The target was competence protein ComEA from Sorangium.

Target sequence: MAEKIDINQASAEDLQRTFQVNEQCAQIIVERREEMGGFSSWEEIKQVAGIDDTMIESMKDAGIVVTKASTPSSNTRRA

Starting minibinder sequence: PSLKEIVEAIKEFVEERLPEMTKKEAEEMMDIIGQLRMYLREMAKESKSEEEKREYKRMARELSEIILALNRRANQ

Predicted structure:
Amino acid sequence: MAEKIDINQASAEDLQRTFQVNEQCAQIIVERREEMGGFSSWEEIKQVAGIDDTMIESMKDAGIVVTKASTPSSNTRRA
Amino acid sequence: PSLKEIVEAIKEFVEERLPEMTKKEAEEMMDIIGQLRMYLREMAKESKSEEEKREYKRMARELSEIILALNRRANQ
């Protein structure tokens, strides 16, 4: 199946499979994602999940993406 | 010793031993440290003091860093 997986929308179970980490590591990755308001780049994911460039390239080849809406200066979606 | 001292001791222990750990040792350490991390998170939820809550969460976060480092070692 050629489904797009977005790391910022993936569940802990998806992250567990994607990064090949145990459940605790997957939960930690989710916690960090929430603290950061989503990952902005693969470099942030690399630092958190401890994956190397080879794994990153493999995930990119599989169609896995990191998408985060730019936060334009919006403190005001009806603050 | 206090939980803070225990967490610091674990951090130093792992940092010194990480280059020489086997995969099995790293996995065993992750399990033990993961249990302590969950305990600390539960203590934070039950704490009535904002200072204690913040301290428990900080210690749990430090253990999270250690667990991620052990995972990287186990997969080398």
């Amino acid at each position: 199946m050629a489904e797009k997986i977005d790391i910022n929308q993936a569940s802990a179970e998806d992250l567990q499979r994607t990064f090949q980490v145990n459940e605790q590591c997957a939960q930690i990755i989710v916690e960090r994602r929430e603290e950061m308001g989503g990952f902005s780049s693969w470099e942030e994911i690399k630092q958190v999940a401890g994956i190397d460039d080879t794994m990153i390239e493999s995930m990119k080849d599989a169609g896995i993406v990191v998408t985060k809406a730019s936060t334009p200066s919006s403190n005001t979606r009806r603050a | 010793p206090s939980l803070k001292e225990i967490v610091e001791a674990i951090k130093e222990f792992v940092e010194e031993r990480l280059p020489e750990m086997t995969k099995k040792e790293a996995e065993e350490m992750m399990d033990i440290i993961g249990q302590l991390r969950m305990y600390l998170r539960e203590m934070a939820k039950e704490s009535k003091s904002e200072e204690e809550k913040r301290e428990y969460k900080r210690m749990a976060r430090e253990l999270s860093e250690i667990i991620l480092a052990l995972n990287r070692r186990a997969n080398q």

All structures and binding changes described here were computed predictions, and none was measured.

## Trial 1: S64L and E65W

The sequence containing S64L and E65W was predicted to bind the target far more loosely than the starting design. In helix 3 of the binder, S64 had rested against target I28, and E65 had formed a salt bridge with target R32. The variant could not be placed reliably on the target, so its contacts were unknown. Added bulk and the lost charge were both plausible causes. The starting design remained the parent sequence.

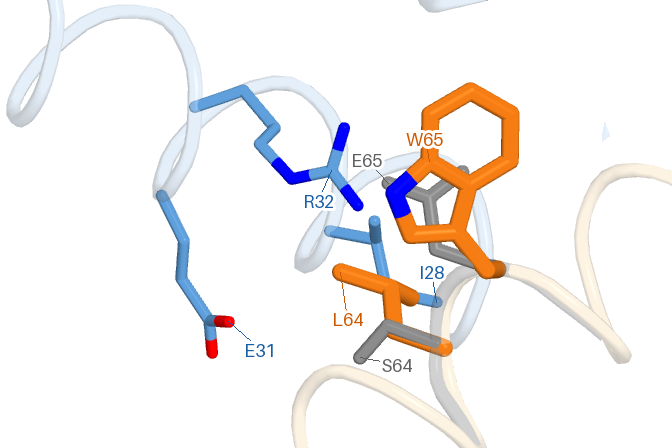
S64L and E65W laid onto the earlier design's pose near target I28, E31 and R32, with old side chains in gray, new ones in orange and target residues in blue. Each close-up shows one of several predicted models, with close polar atoms joined by dashes; only those that persist from model to model count as bonds in the text.

## Trial 2: E27N and Q35A

With E27N and Q35A, the target was expected to be held more tightly. Neither helix 2 position had made a stable target contact, and A35 still made none, while N27 just reached target N22. Binder M30 now packed against N22, binder D31 hydrogen-bonded to it, and binder I67 met target Q24. The benefit may have come from this closer seating, although neither substitution could be credited alone. Both were carried forward.

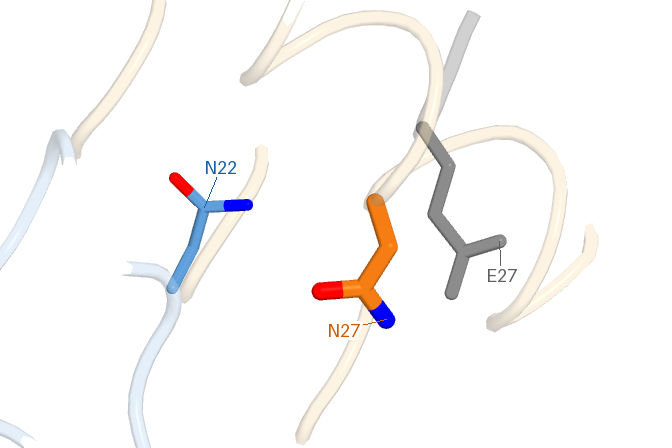
E27N beside target N22.

## Trial 3: E65M

Modelling E65M suggested poorer binding to the target. The helix 3 glutamate had paired with target R32, whereas the uncharged methionine found no lasting partner. Binder I67 also lost its packing against target C25. The substitution appeared to give up a useful salt bridge without gaining hydrophobic contact in return, and the parent sequence was kept.

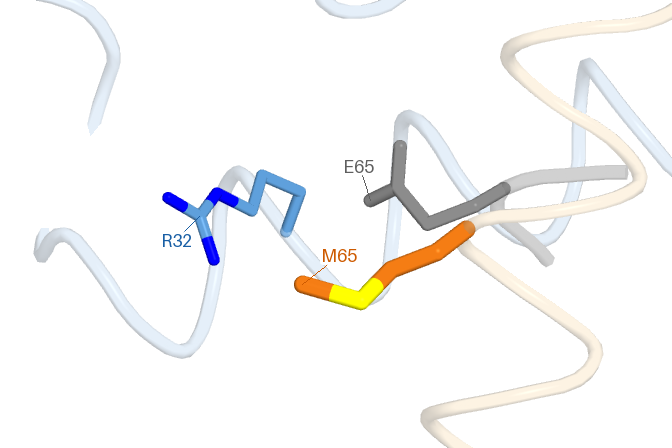
E65M beside target R32.

## Trial 4: L68F

Predicted affinity with L68F was greatly improved. The leucine in helix 3 had touched target I28 and V48. Phenylalanine reached a broader, largely nonpolar patch formed by target C25, I28, I29 and M55 in helices and G50 and I51 in a loop, suggesting that the larger, flat ring filled this site better.

The neighboring binder residues also engaged that loop: S64 hydrogen-bonded to the backbone of target A49, E65 packed against A49, and R72 formed a salt bridge with target D52. A potentially repulsive approach of binder R61 to target R32 disappeared. The hydrogen bond from binder D31 to target N22 was lost, as was the contact of S64 with target I28. L68F entered the parent sequence.

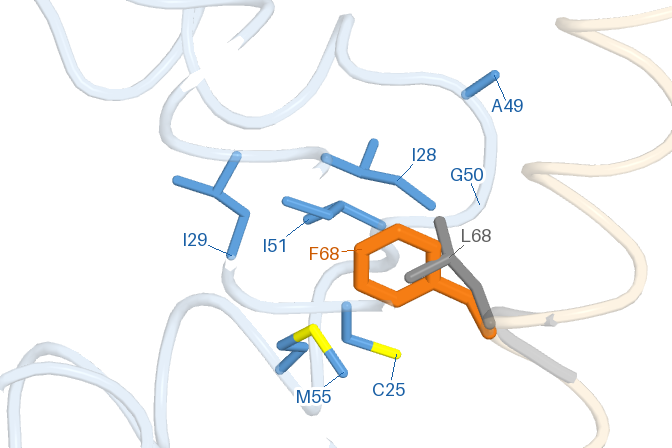
L68F among target C25, I28, I29, A49, G50, I51 and M55, with the old binder laid onto the new pose.

## Trial 5: D31N

Modelled engagement of the target by the D31N variant persisted essentially unchanged. Aspartate and asparagine at this helix 2 position both only grazed target Q24. Because the two are similar in shape, the result suggested that the negative charge mattered little here. The substitution was not retained.

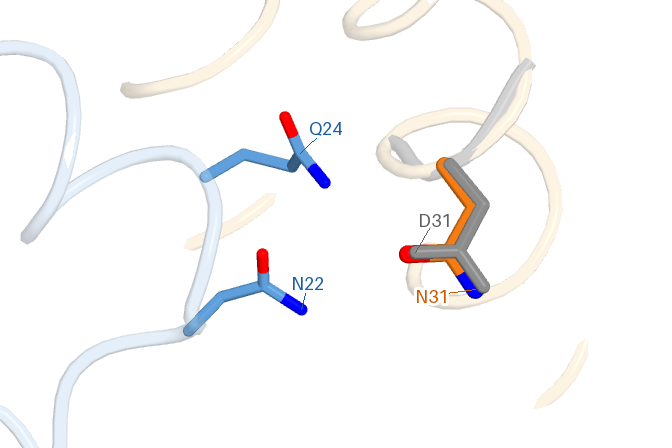
D31N near target N22 and Q24.

## Trial 6: E65L

The sequence containing E65L was predicted to bind the target more loosely. Binder E65 had lain against target A49, whereas leucine made only glancing contact with target Q47, V48 and G50. Binder S64 lost its hydrogen bond to the A49 backbone, binder N27 and M30 lost their hold on target N22, and binder R61 again approached target R32. New contacts of binder F68 with target A49 and binder N71 with target V21 did not compensate. As with methionine, a hydrophobic replacement seemed to seat helix 3 less well than glutamate. The parent sequence was kept.

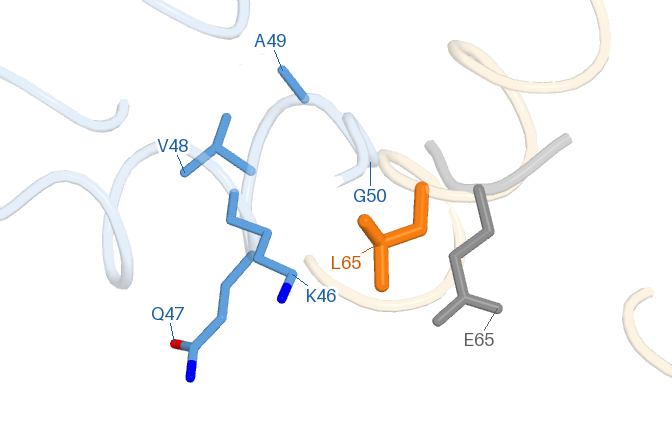
E65L alongside target K46, Q47, V48, A49 and G50.

## Trial 7: R41K and F68D

With R41K and F68D, the target was expected to be held far more weakly. In helix 2, R41 had formed salt bridges with target E31 and E35, of which lysine kept only the one to E31. D68 paired with target R32 but gave up all of the ring's nonpolar packing, and binder S64, E65 and R72 lost contacts with target A49 and G50. Replacing a hydrophobic anchor with a small charged group was probably the larger cost, although it was not tested alone. Neither substitution was retained.

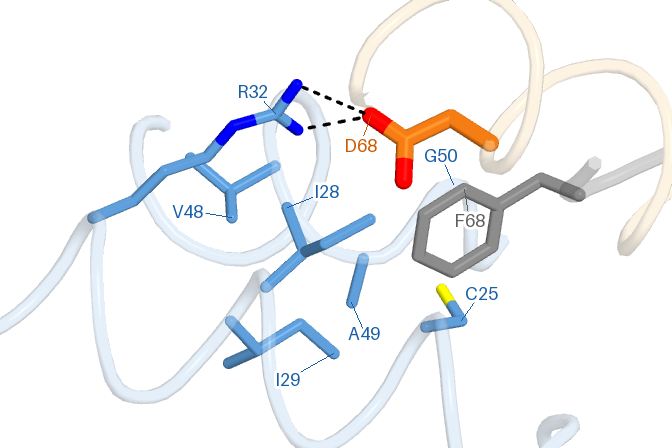
F68D with target C25, I28, I29, R32, V48, A49 and G50.

## Trial 8: G34N and R41Q

Modelling G34N with R41Q suggested poorer binding. In helix 2, N34 packed against target Q24, which glycine had scarcely reached, and binder D31 gained a hydrogen bond to the same residue. Q41, however, offered only a hydrogen bond to target E31 in place of the salt bridges to E31 and E35. Binder R61 paired with target E35 but also came near target R32, while binder N27 and M30 left target N22 and binder S64 lost its bond to target A49. The missing charge at position 41 may have contributed to this rearrangement. The parent sequence was unchanged.

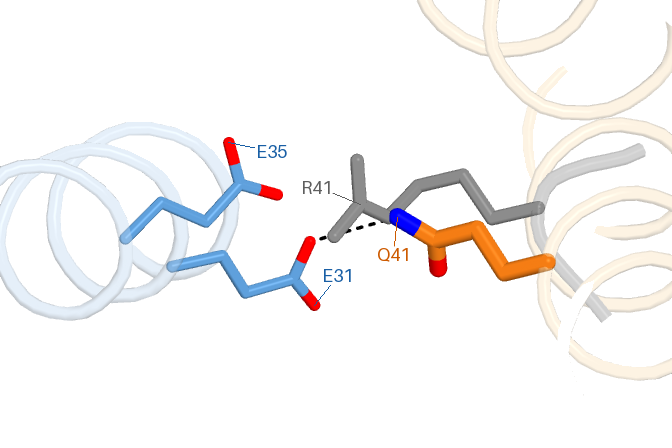
R41Q near target E31 and E35.

## Trial 9: F68M and N71E

Predicted affinity with F68M and N71E was severely compromised. M68 touched target C25, I28 and A49 but did not reach I29, G50, I51 or M55. One helical turn away, E71 preserved the asparagine's hydrogen bond to the target N22 backbone and its packing against C25, and added target V21. Binder S64 and E65 lost their contacts with target A49, and binder R72 lost its salt bridge to target D52. This pattern pointed to flexible methionine as a poor stand-in for the ring, though a cost from the new charge could not be excluded. Both substitutions were discarded.

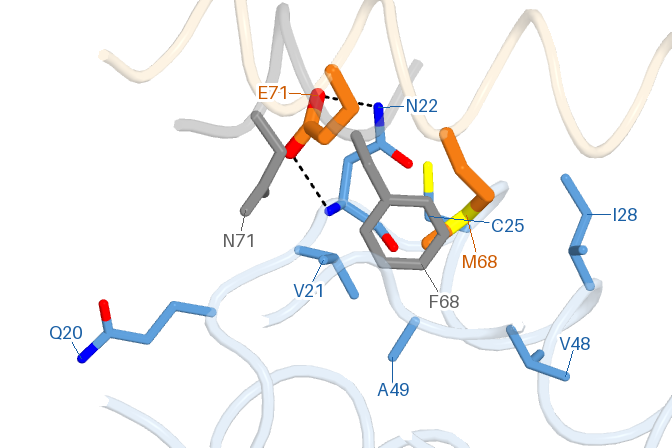
F68M and N71E with target Q20, V21, N22, C25, I28, V48 and A49.

## Trial 10: D31G and S64N

Modelled engagement of the target by the variant with D31G and S64N waned sharply. Glycine removed a marginal contact with target Q24 and may have destabilized helix 2. N64 lay against target I28 without reproducing the serine's hydrogen bond to the target A49 backbone. Binder E65 also left A49, binder N27 and M30 left target N22, and binder R61 pressed against the like-charged target R32. A polar side chain at position 64 was apparently not enough to preserve the arrangement, although the two effects could not be separated. The parent sequence was kept.

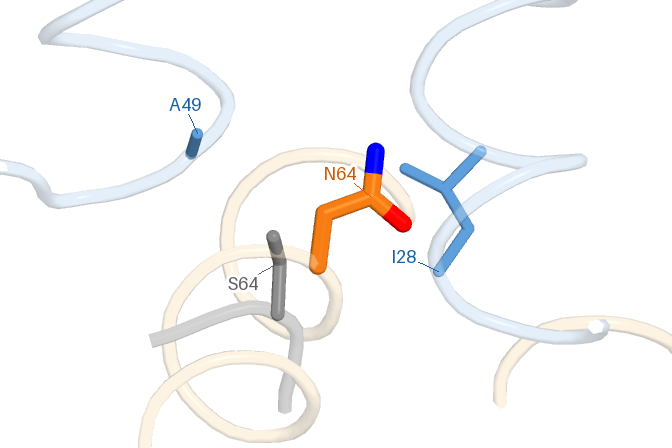
S64N near target I28 and A49.

## Trial 11: A26L and K57R

The sequence containing A26L and K57R was predicted to bind the target more tightly. Neither position 26 in helix 2 nor position 57 in helix 3 had a stable target contact before or after. The only gain was packing of binder R72 against target D52, so the contacts did not readily explain the result. An indirect effect through the binder's own fold was possible. Both substitutions joined the parent sequence.

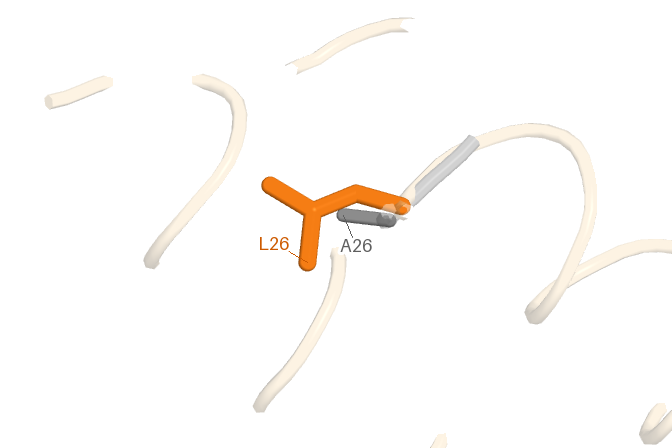
A26L, with no target residue close enough to be drawn.

## Trial 12: P19L and M38R

With P19L and M38R, the target was expected to be held far more weakly. Position 19 in helix 1 made no persistent target contact with either side chain, and position 38 in helix 2 exchanged a faint contact with target E31 for one with target Q27. Nevertheless, binder R61 and S64 lost their contacts with target A49, and R61 moved near target R32, even as binder F68 gained target V21 and A49. The local contacts did not account for so large a loss, which may have reflected a change in the binder's shape or seating. Neither substitution was retained.

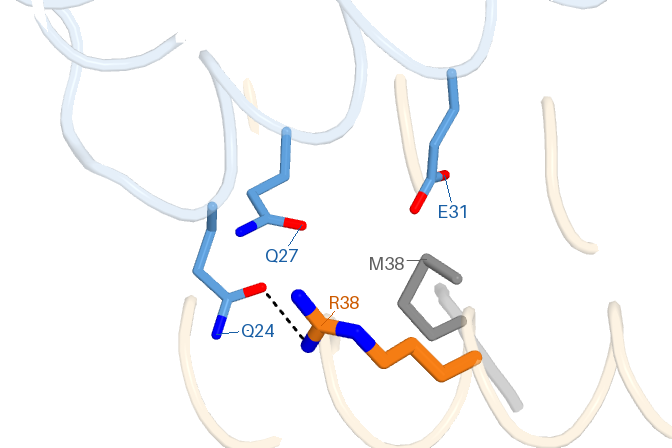
M38R near target Q24, Q27 and E31.

## Trial 13: R41Y and S64Y

Modelling R41Y with S64Y suggested much poorer binding. Y41 packed against and hydrogen-bonded to target E35, but could not replace the arginine's salt bridges to E31 and E35. Y64 lay against target I28, giving up the serine's packing and hydrogen bond at target A49. Binder E65 also lost A49, and binder R72 no longer packed against target D52. Either the lost charge or the bulk at a close-fitting position could have been responsible, and the parent sequence was kept.

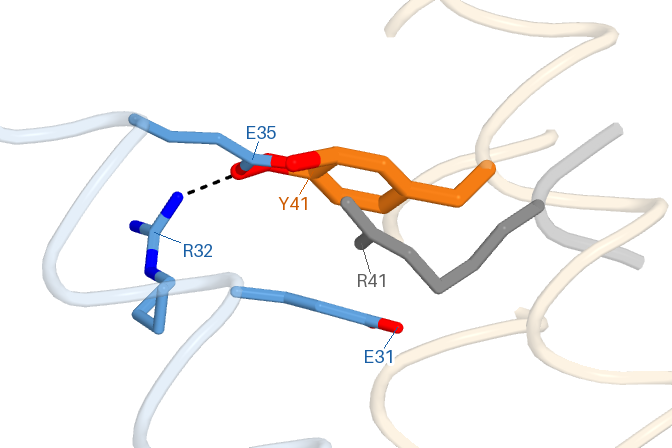
R41Y near target E31, R32 and E35.

## Trial 14: R72D and N75T

Predicted affinity with R72D and N75T was compromised. Near the end of helix 3, R72 had hydrogen-bonded to the target G50 backbone and both packed and formed a salt bridge with target D52. Aspartate, shorter and of the same charge as D52, kept none of these contacts. T75 only brushed target Q20, whose backbone had been hydrogen-bonded by the asparagine. These local losses offered a likely explanation, with the share of each unknown. Both substitutions were discarded.

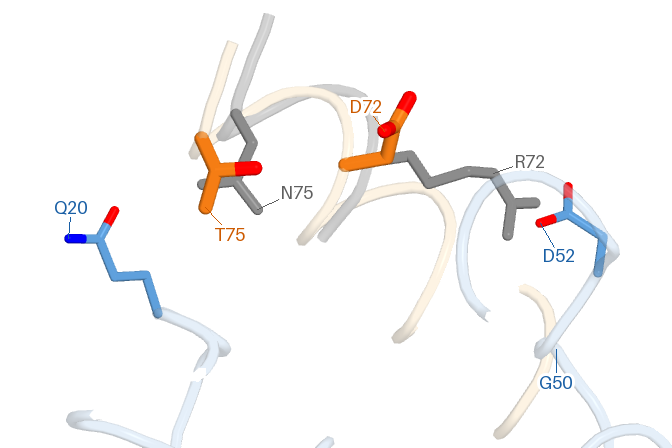
R72D and N75T with target Q20, G50 and D52.

## Trial 15: E12A and R61D

Modelled engagement of the target by the variant with E12A and R61D stayed about the same. Position 12 in helix 1 had no stable target contact in either form, and D61 in helix 3 packed against target A49 as arginine had. Tolerance of a charge reversal suggested that this contact did not depend on a positive side chain. The parent sequence was kept.

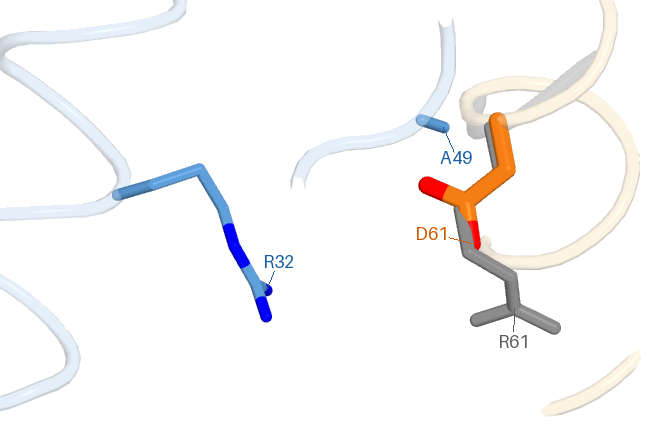
R61D near target R32 and A49.

## Trial 16: E65S and F68T

The sequence containing E65S and F68T was predicted to bind the target far more loosely. Serine lost the glutamate's packing against target A49 and G50. T68 hydrogen-bonded to the target V48 backbone and touched A49, but no longer reached the nonpolar patch. Binder R61 and S64 both left A49, with R61 approaching target R32 and S64 returning to target I28. The smaller polar side chains seemed unable to hold helix 3 in its previous position, and neither was retained.

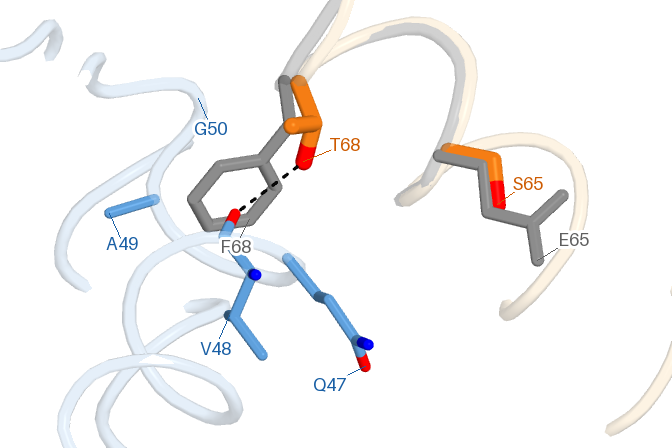
E65S and F68T with target Q47, V48, A49 and G50, with the old binder laid onto the new pose.

## Trial 17: S64A

With S64A, the target was expected to be held more weakly. Removing just the hydroxyl abolished the hydrogen bond to the target A49 backbone, and alanine packed against target I28 instead of A49. Because alanine is small and favors helices, crowding or loss of helicity was unlikely. The hydrogen bond itself therefore appeared to matter, consistent with the paired trials that placed asparagine or tyrosine here. Serine stayed in the parent sequence.

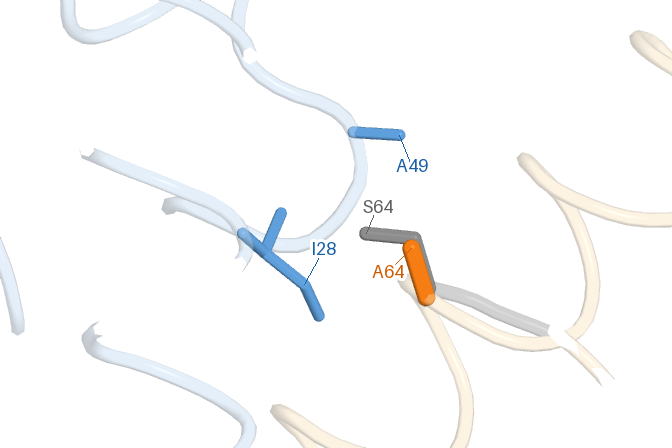
S64A near target I28 and A49.

## Trial 18: I66V

Modelling I66V suggested essentially unchanged binding. Although flanked by interface residues in helix 3, position 66 made no lasting target contact with either side chain, which probably explained why removing a carbon had so little effect. The substitution was not carried forward.

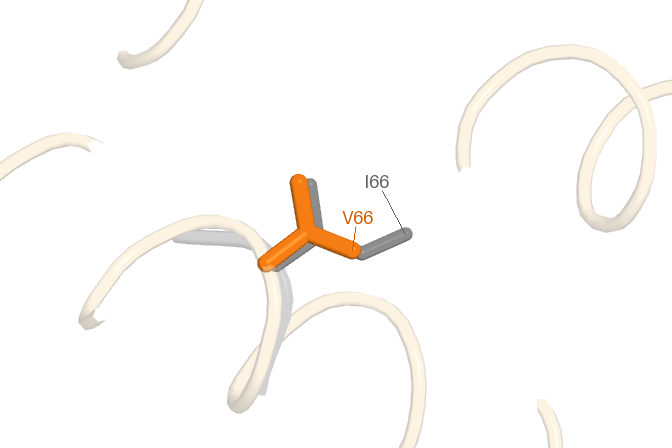
I66V, with no target residue near enough to be shown.

## Trial 19: R37G and F68I

Predicted affinity with R37G and F68I was severely compromised. In helix 2, R37 had lain against target I28 and formed a salt bridge with target E31, while F68 had covered the nonpolar patch. No reliable complex was obtained, so new contacts could not be assigned. Glycine has no side chain to take over the arginine's roles, and isoleucine lacks the ring's reach, so both may have contributed. The parent sequence was kept.

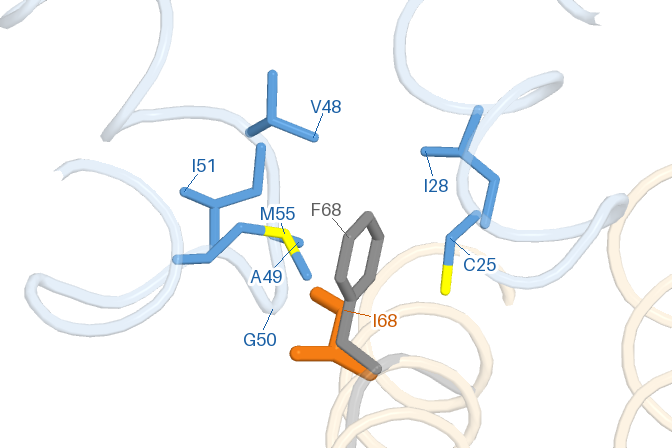
F68I laid onto the earlier design's pose among target C25, I28, V48, A49, G50, I51 and M55.

## The resulting design

The best design was the one from trial 11, carrying A26L, E27N, Q35A, K57R and L68F. It was predicted to bind far better than the starting design, with a confidently modelled interface.

Final sequence: PSLKEIVEAIKEFVEERLPEMTKKELNEMMDIIGALRMYLREMAKESKSEEEKREYRRMARELSEIIFALNRRANQ

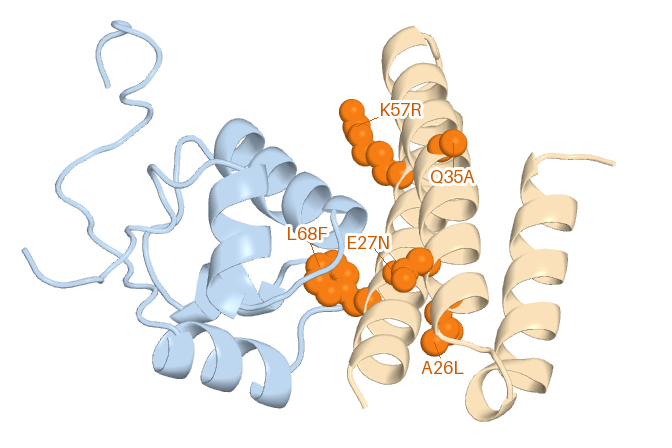
The whole final complex, with the target in pale blue, the binder in pale orange and side chains that differ from the start as orange spheres.

## What the predictions favored

Above all, the predictions favored phenylalanine at binder position 68, seated against target C25, I28, I29, G50, I51 and M55. Around it, helix 3 held the target loop with a small hydrogen-bonding serine at 64 for the A49 backbone, glutamate at 65 against A49 and G50, and a long, positive arginine at 72 for G50 and D52. Single substitutions supported the choices at 64, 65 and 68, whereas the evidence at 72 came from a pair. Binder I67 added packing against target Q24 and I28, and the amides of binder N71 and N75 bonded to the target backbone at N22 and Q20, respectively.

On helix 2, the favored design used arginines at 37 and 41 to meet target E31, with R41 also reaching target E35, although neither was varied alone. Binder N27 and M30 held target N22. D31N, I66V and the pair E12A and R61D were tolerated.

The predictions disfavored alanine at 64 and methionine or leucine at 65. They also disfavored every pair that removed the ring at 68, enlarged residue 64, or replaced an arginine at 37, 41 or 72. Many of these variants lost the bond from binder S64 to target A49 and brought binder R61 near target R32. Positions with little or no target contact were not automatically neutral: A26L with K57R improved predicted binding, whereas P19L with M38R greatly reduced it.